The starting design was a 115-residue nanobody (VHH) against a YokE-like PH domain-containing protein from unclassified Actinomycetes. It did not sit on the target in any way that could be modelled with confidence. Every structure and binding effect here was computed, and none was measured.

Target, possibly one domain of the full protein: MNPLFFIFPTVEQGDTMVRGDSRIPFNHARLRLYTDETFLWGCTAQVETNLDGVLFFTDQRIIVAYYQKPSGVARFFWAKDEPINIRTFAFQFDDTTMRCQIDDLDVQISAEAFAGLLDWIQWNNIELQTQDAGESDAL

Starting nanobody: EVQLVESGGGLVQTGDSLRLSCAASGSVSGIDLMAWFRQAPGKQRELVARVDNDLSTLYADFAKVRFTISRDTAKQTVYLQMSSLRPEDTAVYYCAVKWQGISYWGQGTQVTVSS

Modelled complex:
Amino acid sequence: MNPLFFIFPTVEQGDTMVRGDSRIPFNHARLRLYTDETFLWGCTAQVETNLDGVLFFTDQRIIVAYYQKPSGVARFFWAKDEPINIRTFAFQFDDTTMRCQIDDLDVQISAEAFAGLLDWIQWNNIELQTQDAGESDAL
Amino acid sequence: EVQLVESGGGLVQTGDSLRLSCAASGSVSGIDLMAWFRQAPGKQRELVARVDNDLSTLYADFAKVRFTISRDTAKQTVYLQMSSLRPEDTAVYYCAVKWQGISYWGQGTQVTVSS
């Protein structure tokens, strides 16, 4: 099985690498970038347990886009205007992925992407809230 | 490779001011972001303030009134002017830069504010 979860450092690489049902959310996120918004990196994700999606990390916000029939949906989490609550869940971890919650949105991303999320949070003055279901996997 | 050298920390009294400075060295150009973070005992490291290459700034709420970040691009040096210091500001203060997508951290400088 090829990796379902990967990082793309540029929009051009994402446009090349993102396939299948993740194409729709990728295109929706891409179309939401402002002219004065700088893409930093992105990743593929599972959203709300089983929906194909992507995350874009920018100098202004996180864009979470996911496939919901018949089209993509996008959620926006702004760094400049409001804090974002990030929570992790201990169950359903494996060696290569992390399940977390961005406010009320459930996402699953690679462990590498999760480290990038935590780094992005540190630089954008967002309080990290970690909630484990009976155990902790501190970062 | 980026090396960061902090200075300016120390022991001060409530109400005092301090100026922290941090110089980035190495074969670097075009540092994207420079910042100060702090970590108090038993707490997570938190952003105090950051400044990007166009001099736009972002401050934590606790810092907005009392602290000023500034940047000397020619010297690749970032400063934090701290005023009206309180015991709650006691922490290790870390200089950080983001260069070519990678975060680099200084060793930290202790700031202790006594009552």
């Amino acid at each position: 099985m090829n990796p379902l979860f990967f990082i793309f450092p540029t929009v051009e690489q994402g446009d090349t690498m993102v396939r299948g049902d993740s194409r729709i959310p990728f295109n929706h996120a891409r179309l939401r970038l402002y002219t004065d918004e700088t893409f930093l990196w992105g990743c593929t994700a599972q959203v709300e347990t089983n929906l194909d999606g992507v995350l874009f990390f920018t100098d202004q916000r996180i864009i979470v886009a996911y496939y919901q029939k018949p089209s993509g949906v996008a959620r926006f989490f702004w760094a400049k205007d409001e804090p974002i609550n990030i929570r992790t869940f201990a169950f359903q971890f494996d060696d290569t992925t992390m399940r977390c919650q961005i406010d009320d949105l459930d996402v699953q991303i690679s462990a590498e992407a999760f480290a990038g999320l935590l780094d992005w949070i540190q630089w954008n003055n967002i309080e990290l809230q970690t909630q484990d279901a009976g155990e902790s996997d501190a970062l | 490779e980026v090396q960061l050298v902090e200075s300016g920390g120390g022991l001060v009294q409530t109400g005092d001011s301090l100026r922290l400075s941090c110089a980035a060295s190495g074969s670097v150009s075009g540092i994207d972001l420079m910042a100060w973070f702090r970590q108090a005992p038993g707490k997570q490291r938190e952003l105090v303030a950051r400044v990007d290459n166009d001099l736009s700034t972002l401050y934590a709420d606790f810092a907005k009134v009392r602290f000023t970040i500034s940047r000397d691009t020619a010297k690749q040096t970032v400063y934090l002017q701290m005023s009206s210091l309180r015991p709650e500001d006691t922490a290790v203060y870390y200089c950080a830069v983001k260069w070519q997508g990678i975060s680099y951290w200084g060793q930290g400088t202790q700031v202790t504010v006594s009552s």

Numbering runs sequentially along each chain, without an antibody scheme. Each mutant was made from, and compared with, the best design so far, called the template.

## Mutant 1: A35W and K98Y

Aromatic rings replaced the binder's A35 in CDR1 and K98 in CDR3, neither of which had known contacts. In predicted binding, the pair was a step backward from the template. The binder remained unplaced, and neither substitution could be blamed alone.

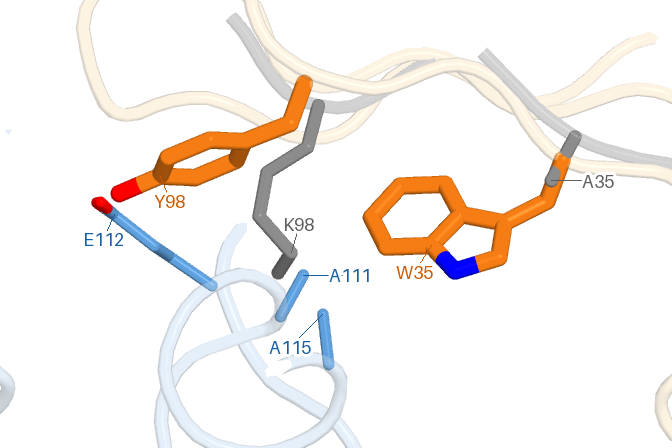
A35W and K98Y near target A111, E112 and A115, with the old binder laid onto the new pose, old side chains gray, new ones orange and target residues blue. Each close-up shows one of several predicted models, with close polar atoms joined by dashes; some don't hold up in repeat predictions, and the text doesn't count them.

## Mutant 2: S103P

The binder's S103, in CDR3 and with no assignable partner, became proline. Relative to the template, S103P was predicted to bind worse. Proline removes a hydroxyl and restricts the backbone, but no dependable pose showed whether either mattered.

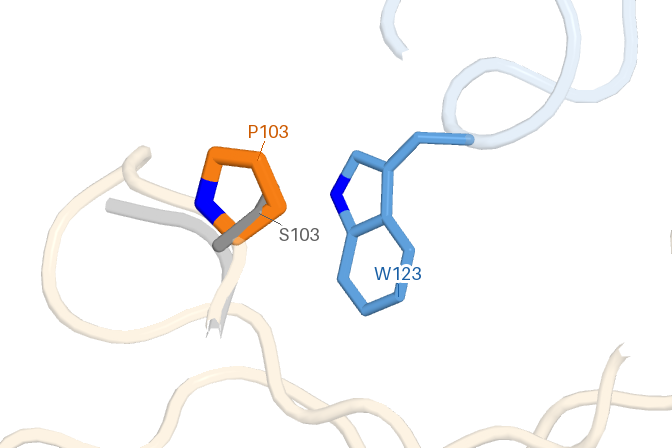
S103P and target W123, with the old binder laid onto the new pose.

## Mutant 3: A35V and R50F

The binder's A35 became valine and R50, in CDR2, phenylalanine; neither had established contacts. Modelled binding went down. The added hydrophobic bulk brought no trustworthy placement, and the two effects could not be separated.

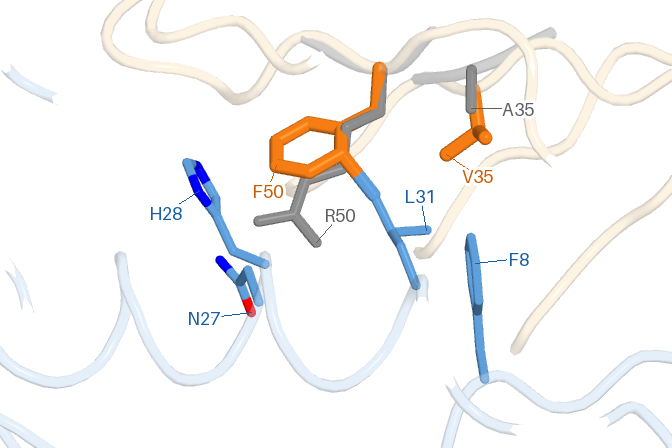
A35V and R50F near target F8, N27, H28 and L31, with the old binder laid onto the new pose.

## Mutant 4: R50N

The binder's R50, its partners still unknown, was shortened to a neutral asparagine. In silico, this lowered affinity for the target. The pose remained uncertain, though the loss hinted that arginine's reach or charge was useful.

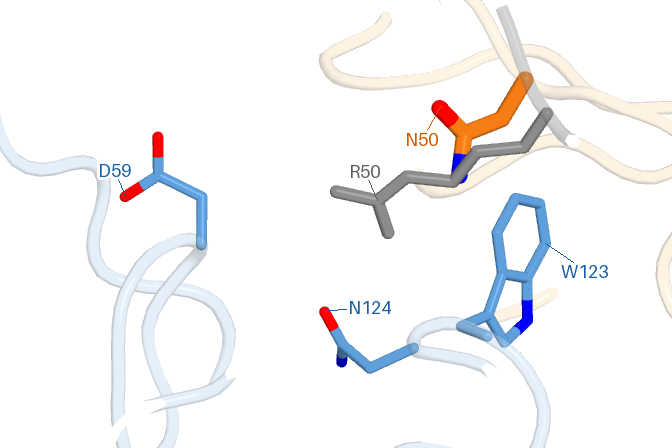
R50N with target D59, W123 and N124.

## Mutant 5: K98T

Threonine, short and branched, replaced the binder's K98, which had no defined contacts. The computed result was a regression from the template. There was again no reliable interface to interpret, but simply removing the charge had not helped.

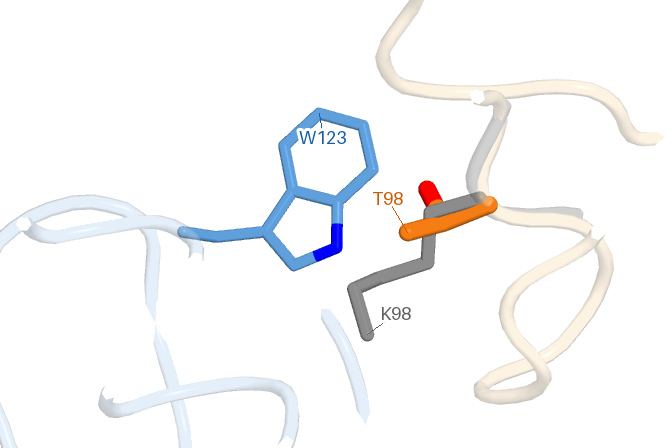
K98T and target W123, with the old binder laid onto the new pose.

## Mutant 6: K98M

The same unplaced lysine became methionine, similar in shape but uncharged. Predicted binding was up against the template. The binder now took a credible pose, with M98 packed against target L40, on a strand, and W123, on a helix. This greasy patch probably suited a long, flexible, nonpolar chain, where lysine would bury a charge and threonine would fall short. K98M was carried forward.

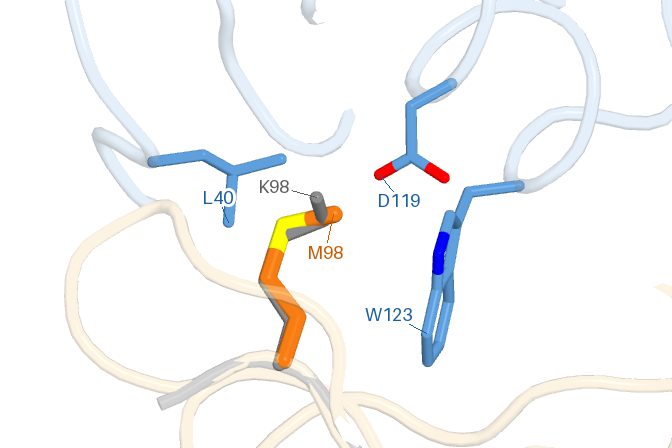
K98M with target L40, D119 and W123, the old binder laid onto the new pose.

## Mutant 7: D52N and V97E

The binder's D52, in CDR2, lay against target D59, acid beside acid, and V97, in CDR3, grazed W123. They became asparagine and glutamate. In predicted binding, the pair was a large improvement over the template.

N52 stayed against D59 and now hydrogen-bonded to it, while the binder's R50 stopped packing there. E97 still only grazed W123. Trading repulsion for a hydrogen bond was the likeliest explanation, but neither substitution was tried alone. Both entered the template.

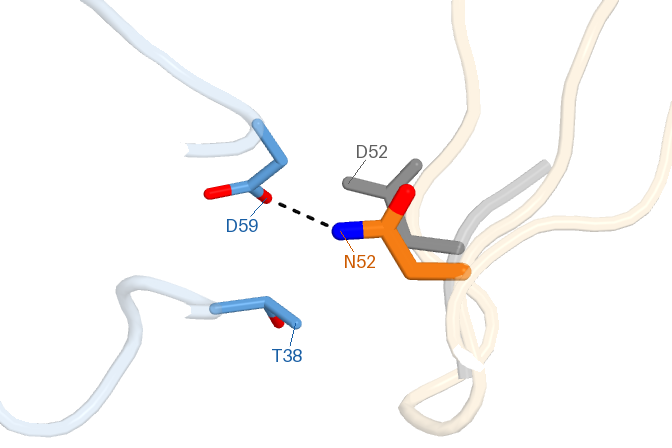
D52N with target T38 and D59.

## Mutant 8: A35M

The binder's A35, now packed against target W123, became methionine. Relative to the template, A35M was predicted to bind far worse. The pose could no longer be trusted. There was probably room for little more than a methyl beside the tryptophan, consistent with the earlier pairs containing A35W and A35V.

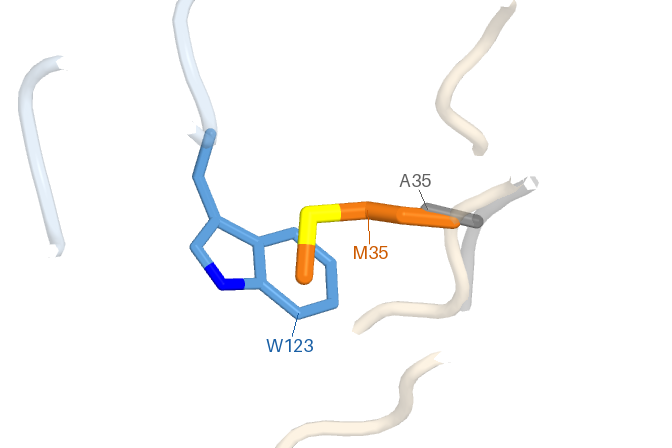
A35M and target W123, with the mutant laid onto the template's pose.

## Mutant 9: L33F

The binder's L33, in CDR1, rested on target L40 and W123 and was enlarged to phenylalanine. Modelled binding went down sharply. F33 kept those partners and also reached D59, but the binder's N52 lost its hydrogen bond to D59, and M98 came off L40. The ring seemed to crowd its neighbours out of better interactions.

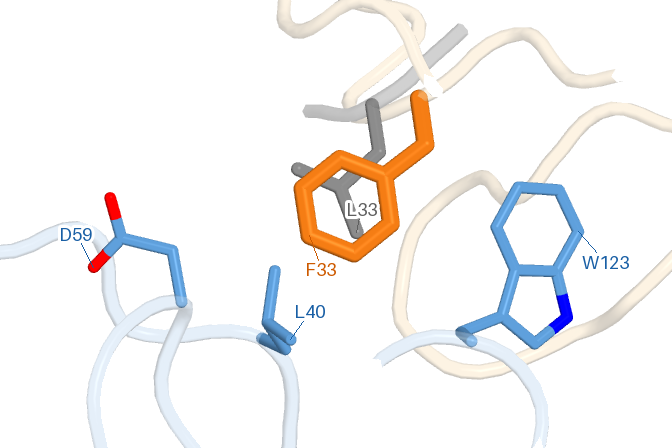
L33F with target L40, D59 and W123.

## Mutant 10: G30N

The binder's G30, in CDR1, had no persistent contact with the target and became asparagine. In silico, affinity was essentially unaltered. N30 found no lasting partner either, suggesting a position outside the interface. The template kept glycine.

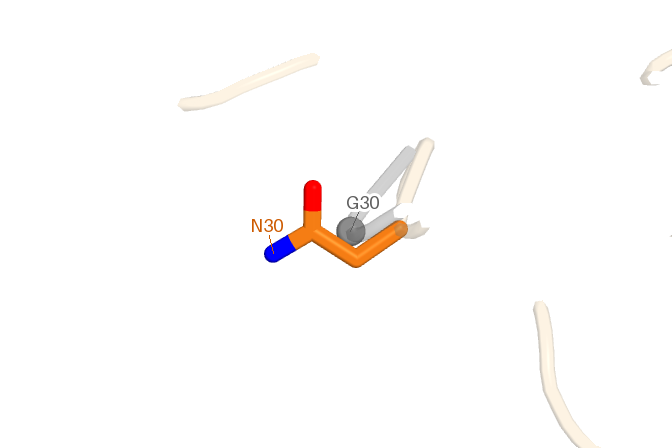
G30N, with no target residue close enough to draw.

## Mutant 11: R50I

The binder's R50 packed against target W123 and hydrogen-bonded to N124 and to the backbone of D59 and W123. It became isoleucine. The computed result was a severe regression from the template, and the pose became unreliable. Isoleucine cannot donate side-chain hydrogen bonds, and the earlier asparagine was probably too short to bridge these partners.

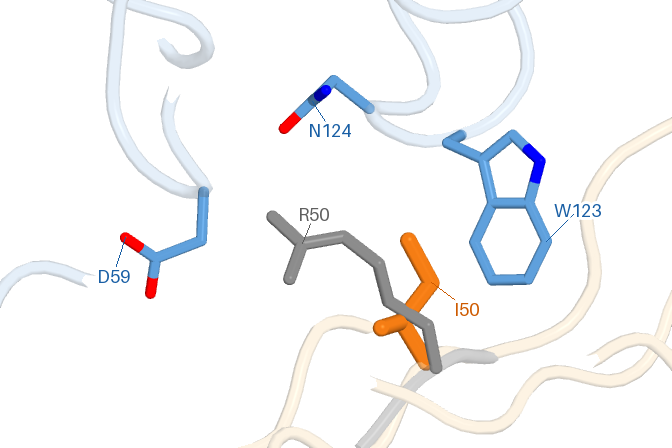
R50I with target D59, W123 and N124, the mutant laid onto the template's pose.

## Mutant 12: L33S

The binder's L33, lying on target L40 and W123, was trimmed to serine. Predicted binding was far down against the template, and no convincing placement remained. A small polar group presumably left the hydrophobic patch uncovered. Taken with L33F, this suggested a site that needed filling but not overfilling.

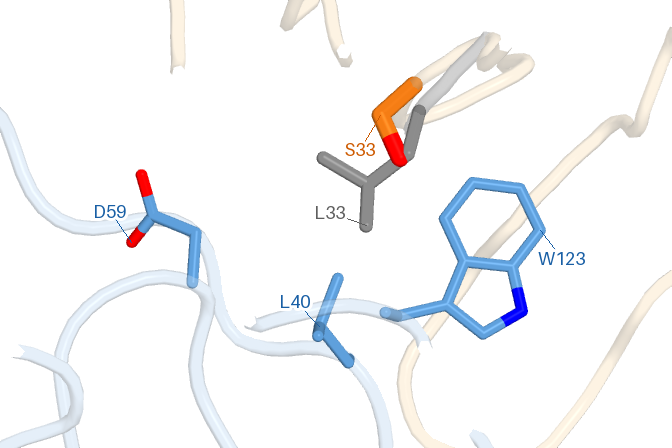
L33S with target L40, D59 and W123, the mutant laid onto the template's pose.

## Mutant 13: A35D

Aspartate replaced the binder's A35, whose methyl sat against target W123. In predicted binding, this was a long step backward from the template. The binder lost its defined position. A carboxylate probably added unwelcome bulk to a tight spot, along with a charge that was costly to bury.

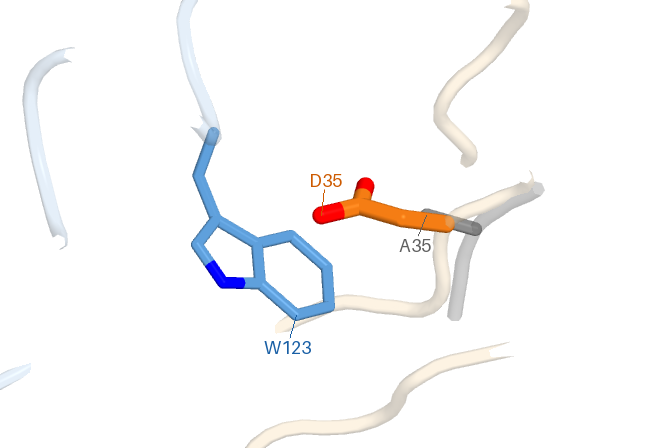
A35D and target W123, with the mutant laid onto the template's pose.

## Mutant 14: G101V

The binder's G101, in CDR3, made a backbone-to-backbone hydrogen bond with target L40. It became valine. Relative to the template, G101V was predicted to bind much worse. V101 packed against target I7 and W41, but the backbone bond was gone. Glycine's small size or flexibility probably let the loop approach the strand closely.

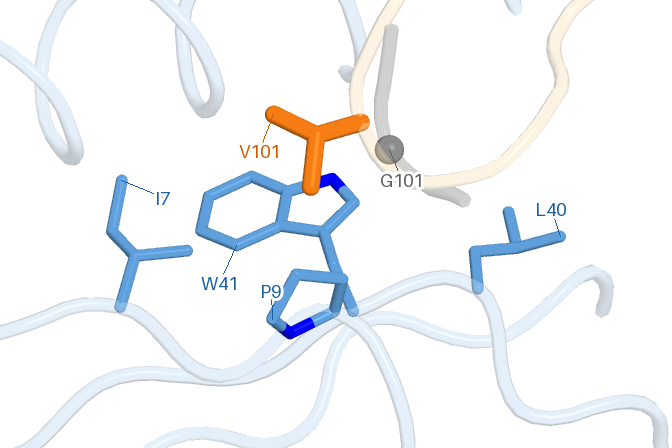
G101V with target I7, P9, L40 and W41.

## Mutant 15: Q100L

The binder's Q100, in CDR3, lay against T10 in a target loop and became leucine. Modelled binding dropped steeply. L100 left T10 and only brushed P9, while the binder's R50 regained its packing on D59. Glutamine may suit this loop better in reach and polarity, but the contacts did not explain so large a loss.

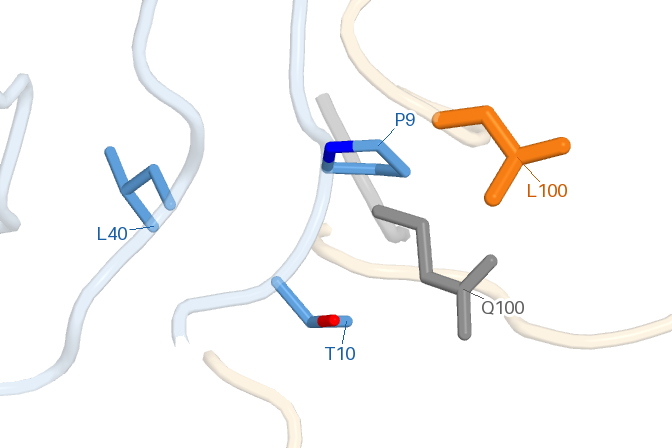
Q100L with target P9, T10 and L40.

## Mutant 16: G101R

The binder's G101, backbone-bonded to target L40, now became arginine. In silico, this greatly lowered affinity. R101 packed against target I7 and W41 and formed a salt bridge with E112, but the backbone bond again disappeared. The binder's M98 also left L40, and its D54 came close to the like-charged target D59. As with valine, new side-chain contacts apparently could not repay the lost backbone pairing.

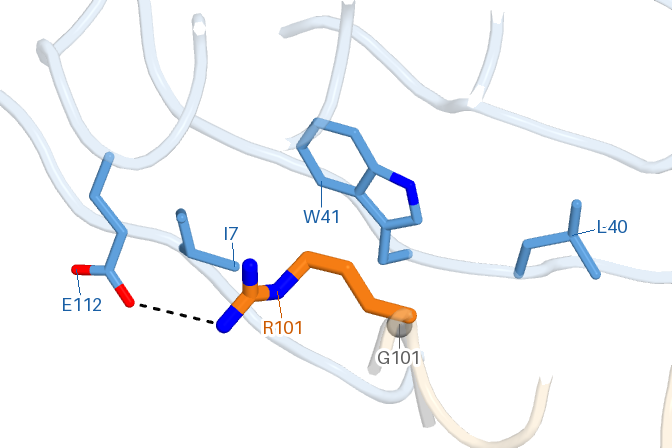
G101R with target I7, L40, W41 and E112.

## Mutant 17: D54G

The binder's D54, in CDR2, just brushed target D36 and was reduced to glycine. The computed result was an improvement on the template. G54 made no lasting contact, so the gain may have come from removing an acid near target D36 and D59, or from freeing the CDR2 turn. D54G was carried forward.

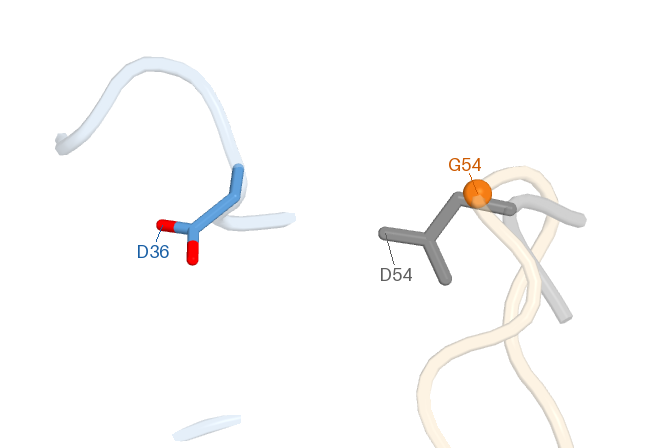
D54G with target D36.

## Mutant 18: L33F and S103Y

The binder's L33 packed against target L40 and W123, while S103 lay against W123 and hydrogen-bonded to it and to D119. They became phenylalanine and tyrosine. Predicted binding was far down against the template, with no dependable pose. Both rings may have crowded W123, but L33F alone had already been costly, so the share of S103Y remained unknown.

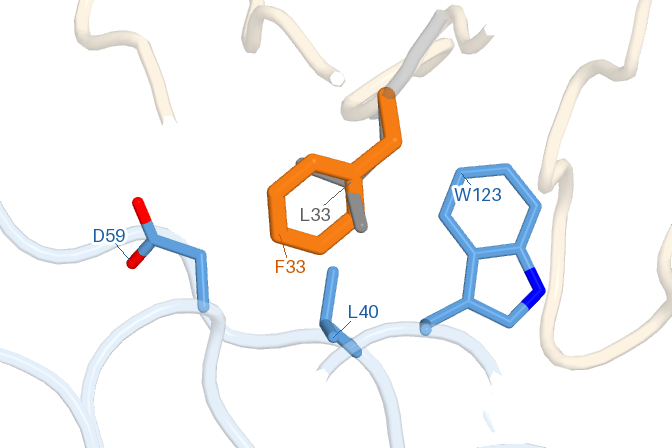
L33F with target L40, D59 and W123, the mutant laid onto the template's pose.

## The best design and what the target wants

The best design was mutant 17, carrying D52N, D54G, V97E and K98M. It was predicted to bind far better than the start, with moderate confidence in its interface.

Final nanobody: EVQLVESGGGLVQTGDSLRLSCAASGSVSGIDLMAWFRQAPGKQRELVARVNNGLSTLYADFAKVRFTISRDTAKQTVYLQMSSLRPEDTAVYYCAEMWQGISYWGQGTQVTVSS

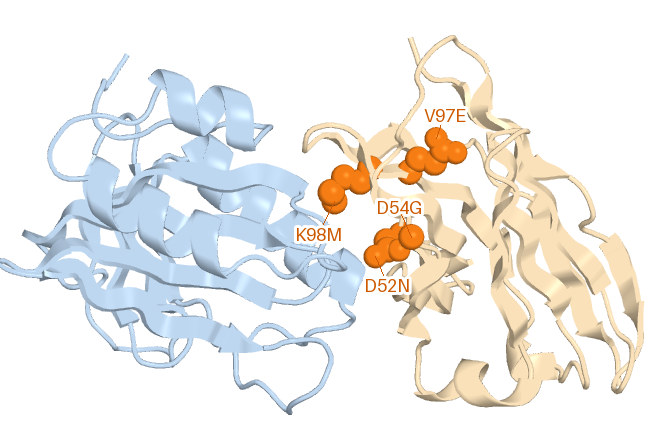
The whole final complex, target pale blue and binder pale orange, with side chains that differ from the start as orange spheres.

The predictions favored a close hydrophobic fit around target W123 and L40. On the binder, that meant leucine at 33 and methionine at 98 to cover both, and a small alanine at 35 against W123. Binder A96 and framework F37 also packed against W123, with F37 reaching Q122, while framework L47 engaged N125 and D32 lay against T38. These last positions were never varied.

Around that core, the models favored well-placed polar groups on the binder: R50 bridging target D59, W123 and N124, and S103 bonding to D119 and W123. Neutral N52, which arrived together with E97, bonded to target T38 and D59 in the final model. In CDR3, glutamine was preferred at 100 against target T10, and glycine at 101 for backbone pairing with L40.

The predictions argued against larger residues at binder positions 33, 35 and 101, serine at 33, proline at 103 and replacing R50, and probably against acids facing target D36 and D59. Extra contacts brought no predicted benefit when they displaced the hydrogen bonds and packing already in place.